# Side-chain swaps in an antibody against a Mycolicibacterium UTRA domain-containing protein

Target: DWSSDLCSSDLINRTFAAAGRLLHRHTGPIFPLLEDMFGVSVVEVHQEISAVLLDAELARRLETDAGSVGLQLQRTYTTSDGEIAQVTVNTHPASRYRHAMTMRRVRDTR

Starting antibody Fv: VH: QVQLVESGGGVAQPGRSLRLSCAASGFTIRESSMHWVRQAPGKGLEWVAGIRSKTNKKYYTDSVKGRFTISRDNSRSTLYLDINSLRAEDTAVYYCARSYHRGSRIYFDLWGLGTLVTVSS VL: DIQVTQSPSSLSAFVGDRVTITCRASQGIFNFLNWYQQKPGRAPKLLISSASYLERGVPSRFTASGSGTHFTLTISSLQPEDFATYYCQQGLNSSSKAFGGGTKVDIK

Folding the sequences together gives this model.
């Protein structure tokens, strides 16, 4: 979570508290662990993207200037039963990060 | 139009039971998470119970768990709250509310007008 | 449980005044904070979702900001129809403590 290109924070639902005990040993994304342990599926990820001004602490961790622009991505992971399983916030220095996506037209089938 | 209309409130003695109903129109109640929020006279809002879209998973605040039952009848587009073992502190206006489910956030975008439950000896 | 605390509990102001209401969460809730207006004898009305999104039909004099644990609702120029009680509500999970205690706004 701590790199010059990324600062992140996570929230895991109390319902999935057993996964918290395994986080010390787990590398990689958290939500697949939750799916494996609890038999739920993540059916939706809601993403919000915003520009923020980096405060002094976050700028230091990201090795950039305080007051410069960061790109912040918040993702909310929802299970098939409608519960929030996980929330992540990743902040990147805008000067050396691009968030890109490709939207492809899907042909109507009927 | 999209609306929620509560009924079933009234005066009841402690220890008795009431059923509150909330008739929904203009949207599909099955696809929404539905809630009851109450407000004691002169007091703030208190979330009481909720039922999740599609799964019908039910949630209750601690003070009503074991006494209240939330349920819904999708064919009649009606949400219910069965209030058993009424106590004086259950006196409140009970609002039916819909939470917007997109994006996993709980915010109440549609409210009924409320129905008053008064518990008195 | 996550608690939210509002301040002030009440205020009085003149028409045209700028009014700010504060909501603090007992732990970080990202932007999962909503604001409601409730007029006497009426149901609450959603004004702001996700800390800063102005709901459709809400006058532009209402604005809101914040993230984490500190949130504000501002009315830039108070109007007579803004007489109401305002509630914040954390939207991360369902709880009897999800709503703040309310702020009653009296207009002179």
């Amino acid at each position: 979570d701590w790199s010059s290109d990324l600062c992140s924070s996570d929230l895991i639902n109390r319902t999935f508290a057993a996964a918290g005990r395994l986080l010390h040993r787990h590398t990689g994304p958290i939500f697949p662990l939750l799916e494996d342990m609890f038999g739920v599926s993540v059916v939706e990820v809601h993403q919000e993207i915003s520009a923020v001004l980096l405060d002094a602490e976050l700028a230091r961790r990201l090795e950039t200037d305080a007051g410069s622009v960061g790109l912040q991505l918040q993702r909310t992971y929802t299970t098939s039963d409608g519960e929030i399983a996980q929330v992540t916030v990743n902040t990147h220095p805008a000067s050396r990060y691009r968030h890109a996506m490709t939207m492809r037209r899907v042909r109507d089938t009927r | 139009q999209v609306q929620l209309v509560e009924s079933g409130g009234g005066v009841a003695q402690p220890g008795r039971s009431l059923r509150l109903s909330c008739a929904a129109s203009g949207f599909t109640i099955r696809e929404s998470s539905m809630h009851w929020v109450r407000q004691a006279p002169g007091k703030g809002l208190e979330w009481v119970a909720g039922i999740r879209s599609k799964t019908n998973k039910k949630y209750y605040t601690d003070s009503v768990k074991g006494r209240f039952t939330i349920s819904r009848d999708n064919s009649r587009s009606t949400l219910y709250l069965d209030i058993n073992s009424l106590r004086a502190e259950d006196t409140a206006v009970y609002y039916c509310a819909r939470s917007y489910h997109r994006g996993s956030r709980i915010y109440f975008d549609l409210w009924g007008l409320g129905t008053l439950v008064t518990v008195s000896s | 449980d996550i608690q939210v605390t509002q301040s002030p509990s009440s205020l009085s102001a003149f028409v045209g005044d700028r009014v700010t209401i504060t909501c603090r969460a007992s732990q970080g809730i990202f932007n999962f904070l909503n604001w409601y207006q409730q007029k006497p004898g009426r149901a609450p009305k959603l004004l702001i979702s996700s800390a800063s999104y102005l709901e459709r039909g809400v006058p532009s004099r209402f604005t809101a900001s914040g993230s984490g644990t500190h949130f504000t609702l501002t009315i830039s120029s108070l109007q007579p129809e803004d007489f109401a009680t305002y509630y914040c509500q954390q939207g991360l999970n369902s709880s009897s403590k999800a709503f703040g205690g309310g702020t009653k706004v009296d207009i002179k």

The site on this UTRA domain-containing protein is a set of strands with adjoining loops. The strands present a hydrophobic patch (L11, V87, V89) and polar residues including E44, H46, E48, Q74, T76 and T78. One loop, S80 to I84, carries the acidic D81 and E83.

Antibody residues are marked HC (heavy chain) or LC (light chain), and unmarked residues are the target's. Numbering runs sequentially along each chain. At the start, LC F30, LC F32 and LC L92 cover the hydrophobic patch, LC N31 and HC R105 engage E48, and HC K57 and HC Y59 meet E83. Every structure and outcome here comes from computation, and nothing has been measured in an assay.

## 1. LC F32I

On this prediction, LC F32I would weaken binding. The CDR-L1 phenylalanine rests against V87, and with isoleucine the complex cannot be placed reliably. Both are hydrophobic, so the ring's reach and flat face probably matter.

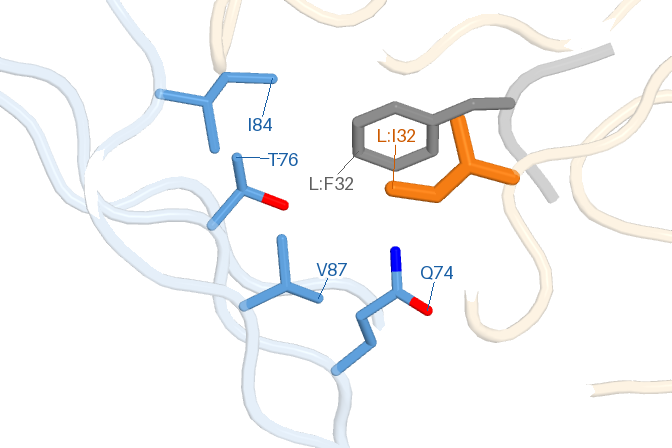
LC F32I near target Q74, T76, I84 and V87, with the old side chain gray, the new one orange and target residues blue. Only one of the repeated predictions is pictured each time, with dashes for its possible hydrogen bonds; only those that persist from model to model count as bonds in the text.

## 2. HC R105K

What HC R105K does, basically, is leave predicted binding as it was. Lysine keeps this CDR-H3 position's salt bridge to E48, suggesting that either positive group will serve. Elsewhere, HC S104 gains contact with T76 and HC K57 loses its bridge to E83. The starting design stays.

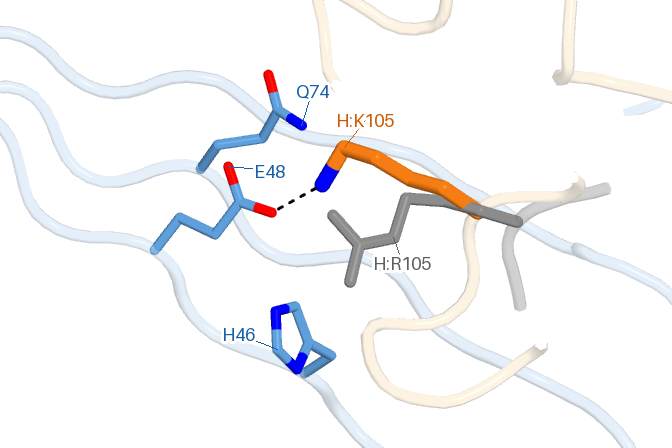
HC R105K with target H46, E48 and Q74.

## 3. LC N31I

For LC N31I, computed binding goes down. The CDR-L1 asparagine hydrogen-bonds to E48 and Q74, which isoleucine's side chain cannot do, and the variant has no dependable pose. This polar spot seems to need a polar partner.

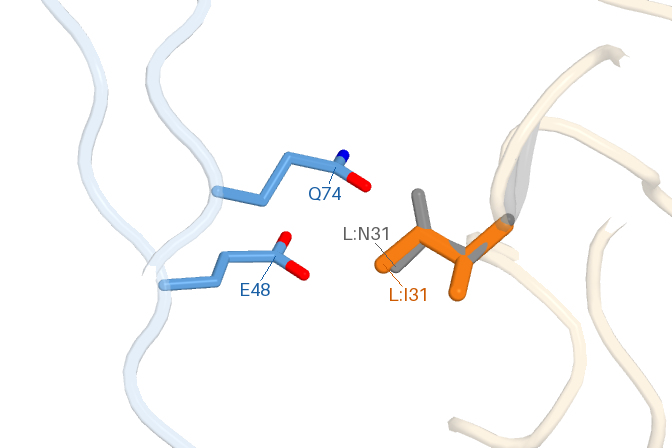
LC N31I, laid onto the earlier design's pose, with target E48 and Q74.

## 4. HC R102Y

The predicted change with HC R102Y is a decrease in binding. This CDR-H3 arginine has no consistent target contact, yet tyrosine leaves the docking uncertain. The contacts do not explain the loss.

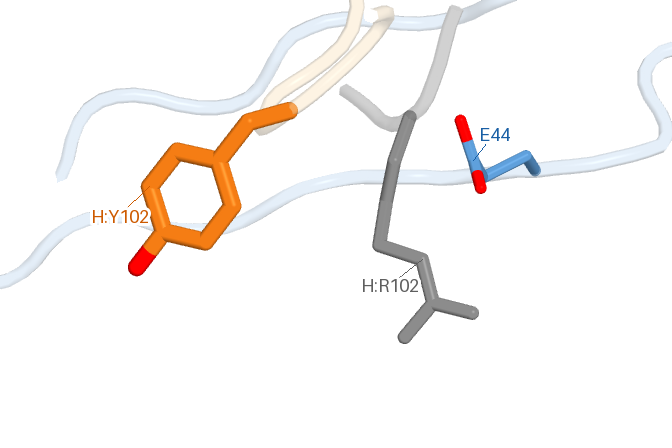
HC R102Y with target E44.

## 5. HC Y59V

With HC Y59V applied, binding is expected to be about the same. The CDR-H2 tyrosine lies against E83 and hydrogen-bonds to it, while the shorter valine makes no lasting contact. LC N31 also loses its bond to E48. These contacts appear dispensable here, but the swap brings no gain and is not kept.

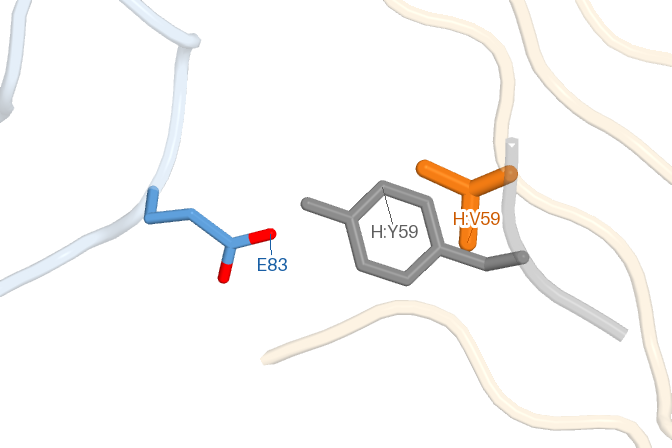
HC Y59V with target E83.

## 6. HC R52F

Modelled binding with HC R52F holds. In CDR-H2, the arginine only grazes D81 and G82, and phenylalanine just brushes G82. Neither does much at the interface in this design, and arginine stays.

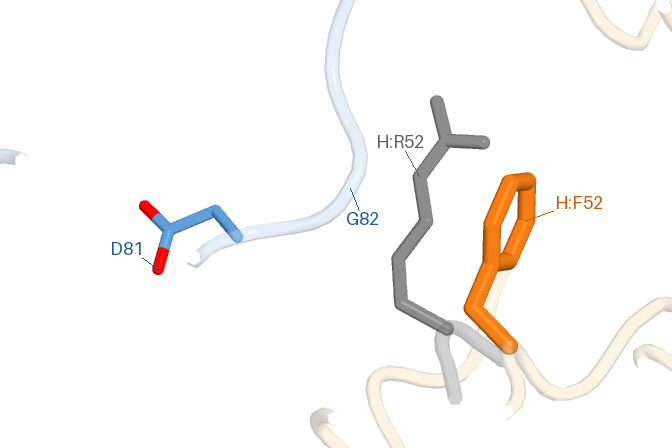
HC R52F with target D81 and G82.

## 7. LC L92S

LC L92S is predicted to make binding weaker. The CDR-L3 leucine sits against L11, and with serine no trustworthy pose emerges. A small hydroxyl side chain probably leaves that hydrophobic surface poorly covered.

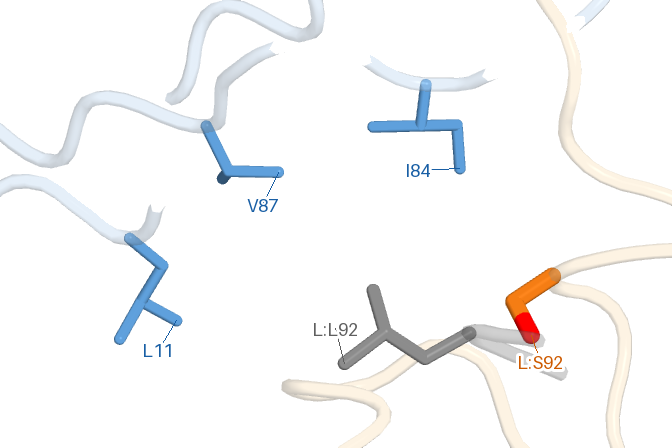
LC L92S with target L11, I84 and V87.

## 8. HC S53K

HC S53K gives a large boost to predicted binding. The serine has no regular target contact, whereas lysine reaches D81 and packs against it. Its CDR-H2 neighbours join in, HC R52 against E83 and HC K54 against S80 and D81, although HC Y59 loses its hydrogen bond to E83.

A long, positive side chain plausibly suits this acidic loop, even though no salt bridge from HC K53 appears. This becomes the best design so far, and the next variants are built on it.

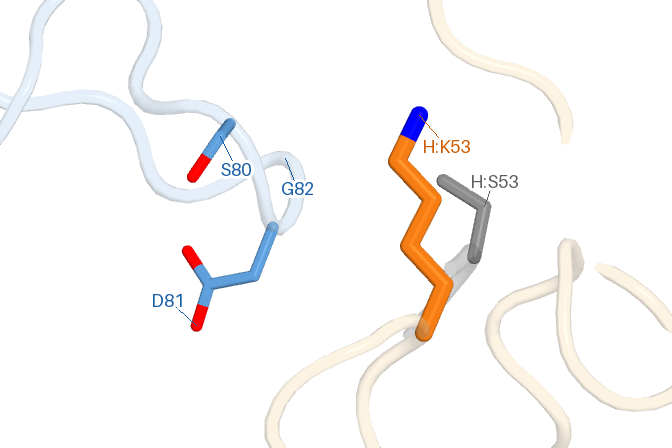
HC S53K with target S80, D81 and G82.

## 9. HC G103Y

For HC G103Y, the computed direction is steeply downward. The CDR-H3 glycine lightly touches E44, H46 and T76. Tyrosine packs against H46, and HC S104 picks up T76. However, HC K54 leaves S80 and D81, and HC S104 loses the hydrogen bond it makes to E48 in the best design so far. The added bulk may push the antibody out of position.

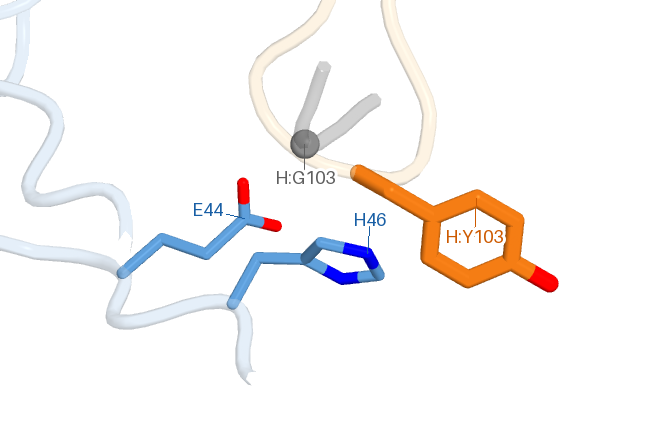
HC G103Y with target E44 and H46.

## 10. HC S104Y

The modelled effect of HC S104Y is a large drop in binding. Serine's hydroxyl bonds to E48, and with tyrosine the complex has no convincing arrangement. Tyrosine also has a hydroxyl, but carries it much farther out, on a ring that this part of CDR-H3 probably cannot accommodate.

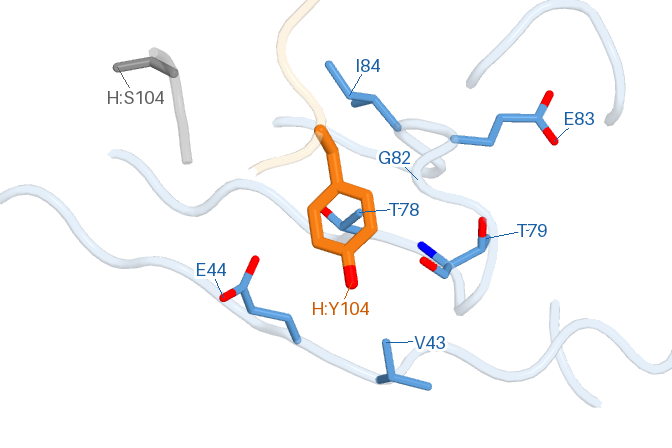
HC S104Y, laid onto the earlier design's pose, with target V43, E44, T78, T79, G82, E83 and I84.

## 11. HC S33N

With HC S33N, predicted binding is essentially maintained. Serine and asparagine both only skim D81 from CDR-H1. HC K54 loses contact with S80 and LC N31 its bond to E48, at little apparent cost. The swap is not carried forward.

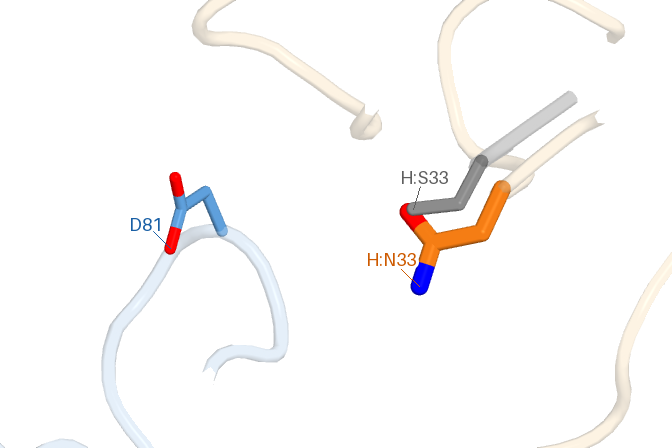
HC S33N with target D81.

## 12. HC G103T

Computed binding with HC G103T worsens sharply. Like tyrosine, threonine presses against H46, while HC K54 loses D81 and HC S104 its bond to E48. A salt bridge gained between HC R105 and E48 does not compensate. Since a modest side chain and a large one both cost heavily, the position probably depends on glycine's smallness or backbone flexibility.

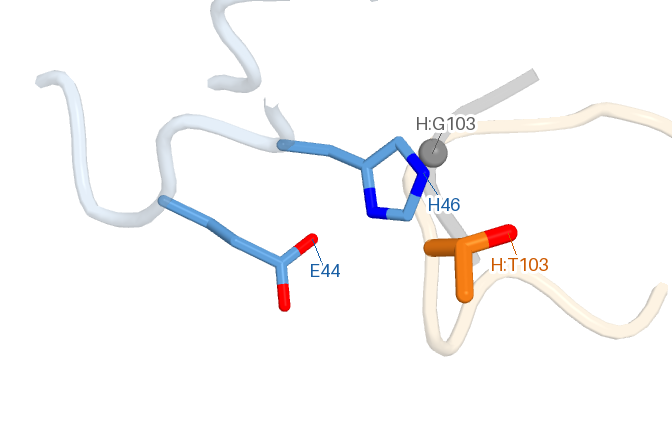
HC G103T with target E44 and H46.

## 13. HC K57R

On this prediction, HC K57R would make little difference to binding. In the best design so far, this CDR-H2 lysine forms a salt bridge with D81; arginine merely brushes T15 and E83. HC K54 also lets go of S80 and D81.

In exchange, HC Y59 and LC S94 hydrogen-bond to E83, and HC H101 to the backbone of G82. The gains and losses seem to cancel, and lysine stays.

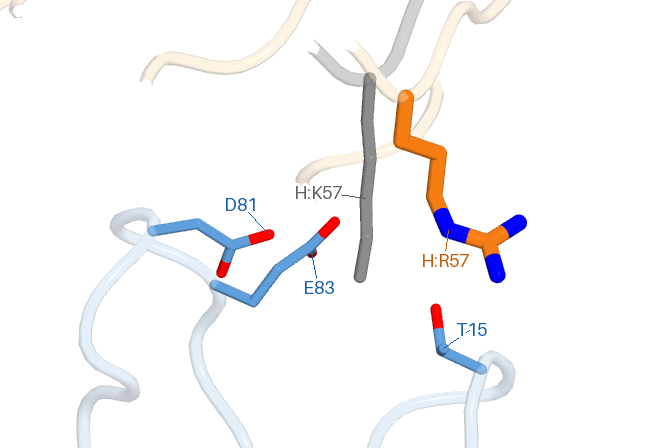
HC K57R with target T15, D81 and E83.

## 14. LC L92I

What LC L92I does is greatly reduce predicted binding. Leucine's contact with L11 gives way to an uncertain pose. Isoleucine is as large and as hydrophobic, but branches closer to the backbone. Taken with the serine variant, this suggests that the position needs leucine's shape as well as its hydrophobicity.

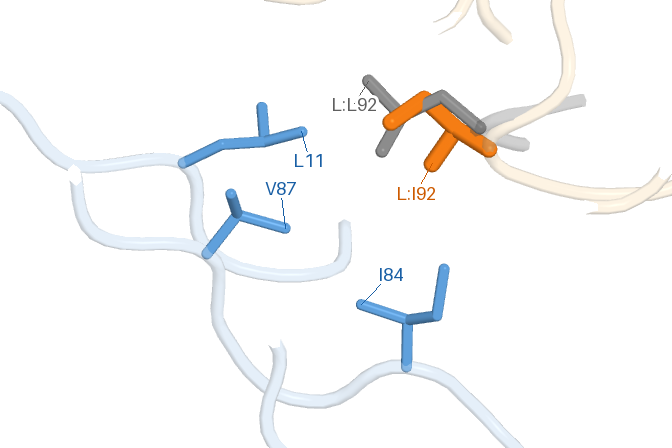
LC L92I with target L11, I84 and V87.

## 15. HC K53M

For HC K53M, modelled binding falls a long way. Methionine does not keep lysine's contact with D81, HC K54 comes off S80 and D81, and HC R52 shifts from E83 to G82. HC Y59 regains its hydrogen bond to E83 and HC R105 bridges to E48, without making up the loss. Methionine is long and flexible but neutral, so charge is the likely advantage lysine has over both it and serine.

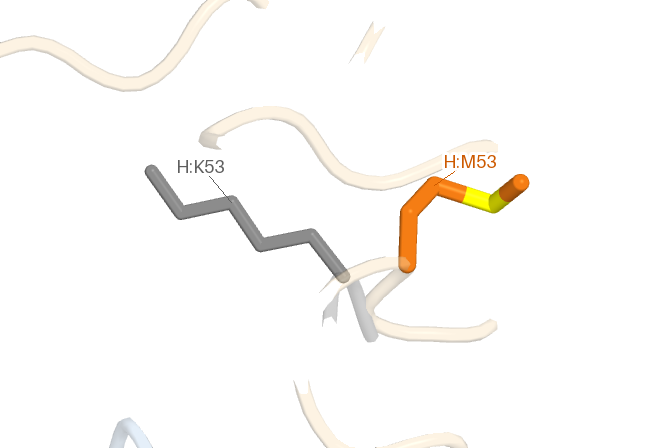
HC K53M, with the old binder laid onto the new pose and no target residue close enough to be drawn.

## 16. HC S99E

The expected change with HC S99E is an increase in binding. The CDR-H3 serine has no persistent target contact, and glutamate only grazes G82. Meanwhile, HC Y59 lies against E83 and hydrogen-bonds to it again, and HC K54 loses S80.

An extra negative charge is not an obvious match for an acidic loop, and so light a touch hardly explains the gain. The effect may be indirect, through the positioning of the antibody's loops. The swap is kept.

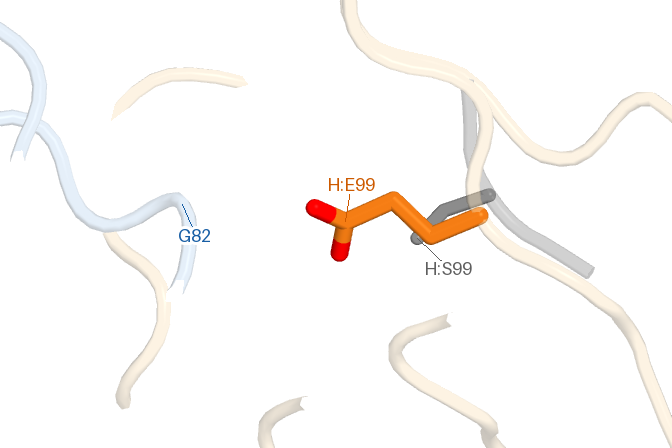
HC S99E with target G82.

## The final design

The best design overall is HC S53K + HC S99E: VH: QVQLVESGGGVAQPGRSLRLSCAASGFTIRESSMHWVRQAPGKGLEWVAGIRKKTNKKYYTDSVKGRFTISRDNSRSTLYLDINSLRAEDTAVYYCAREYHRGSRIYFDLWGLGTLVTVSS VL: DIQVTQSPSSLSAFVGDRVTITCRASQGIFNFLNWYQQKPGRAPKLLISSASYLERGVPSRFTASGSGTHFTLTISSLQPEDFATYYCQQGLNSSSKAFGGGTKVDIK

It is predicted to bind far better than the start, with moderate confidence in the modelled interface. HC R52, HC K53 and HC T55 gather around D81, while HC K57 forms a salt bridge with E83, which HC Y59 and LC S94 also contact. HC H101 bonds to the backbone of G82, HC I106 rests on I84, and LC D1 pairs with R14. The light chain still covers the hydrophobic patch.

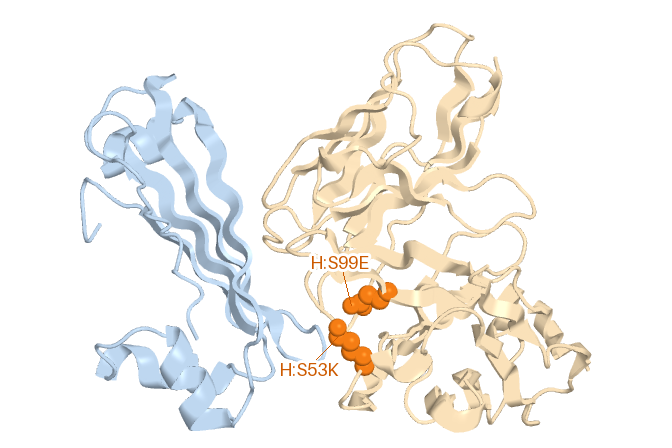
The whole final complex, with the target pale blue, the binder pale orange and the side chains that differ from the start as orange spheres.

## What this target wants

The predictions favor well-fitted hydrophobic side chains over L11, I84, V87 and V89: an aromatic ring at LC 32 and leucine at LC 92, alongside the untested LC F30. At E48 and Q74, they favor compact hydrogen-bonding partners, LC N31 and HC S104. Facing the acidic loop, they favor a positive lysine at HC 53. Glutamate at HC 99 also helps, for less clear reasons.

They argue against adding a side chain at HC G103, putting tyrosine at HC 102 or HC 104, or removing the charge at HC 53. Isoleucine is a poor substitute at LC 31, LC 32 and LC 92, however conservative it may look. HC 33, HC 52, HC 57, HC 59 and HC 105 each tolerate the one swap tried, though none of those swaps improves predicted binding.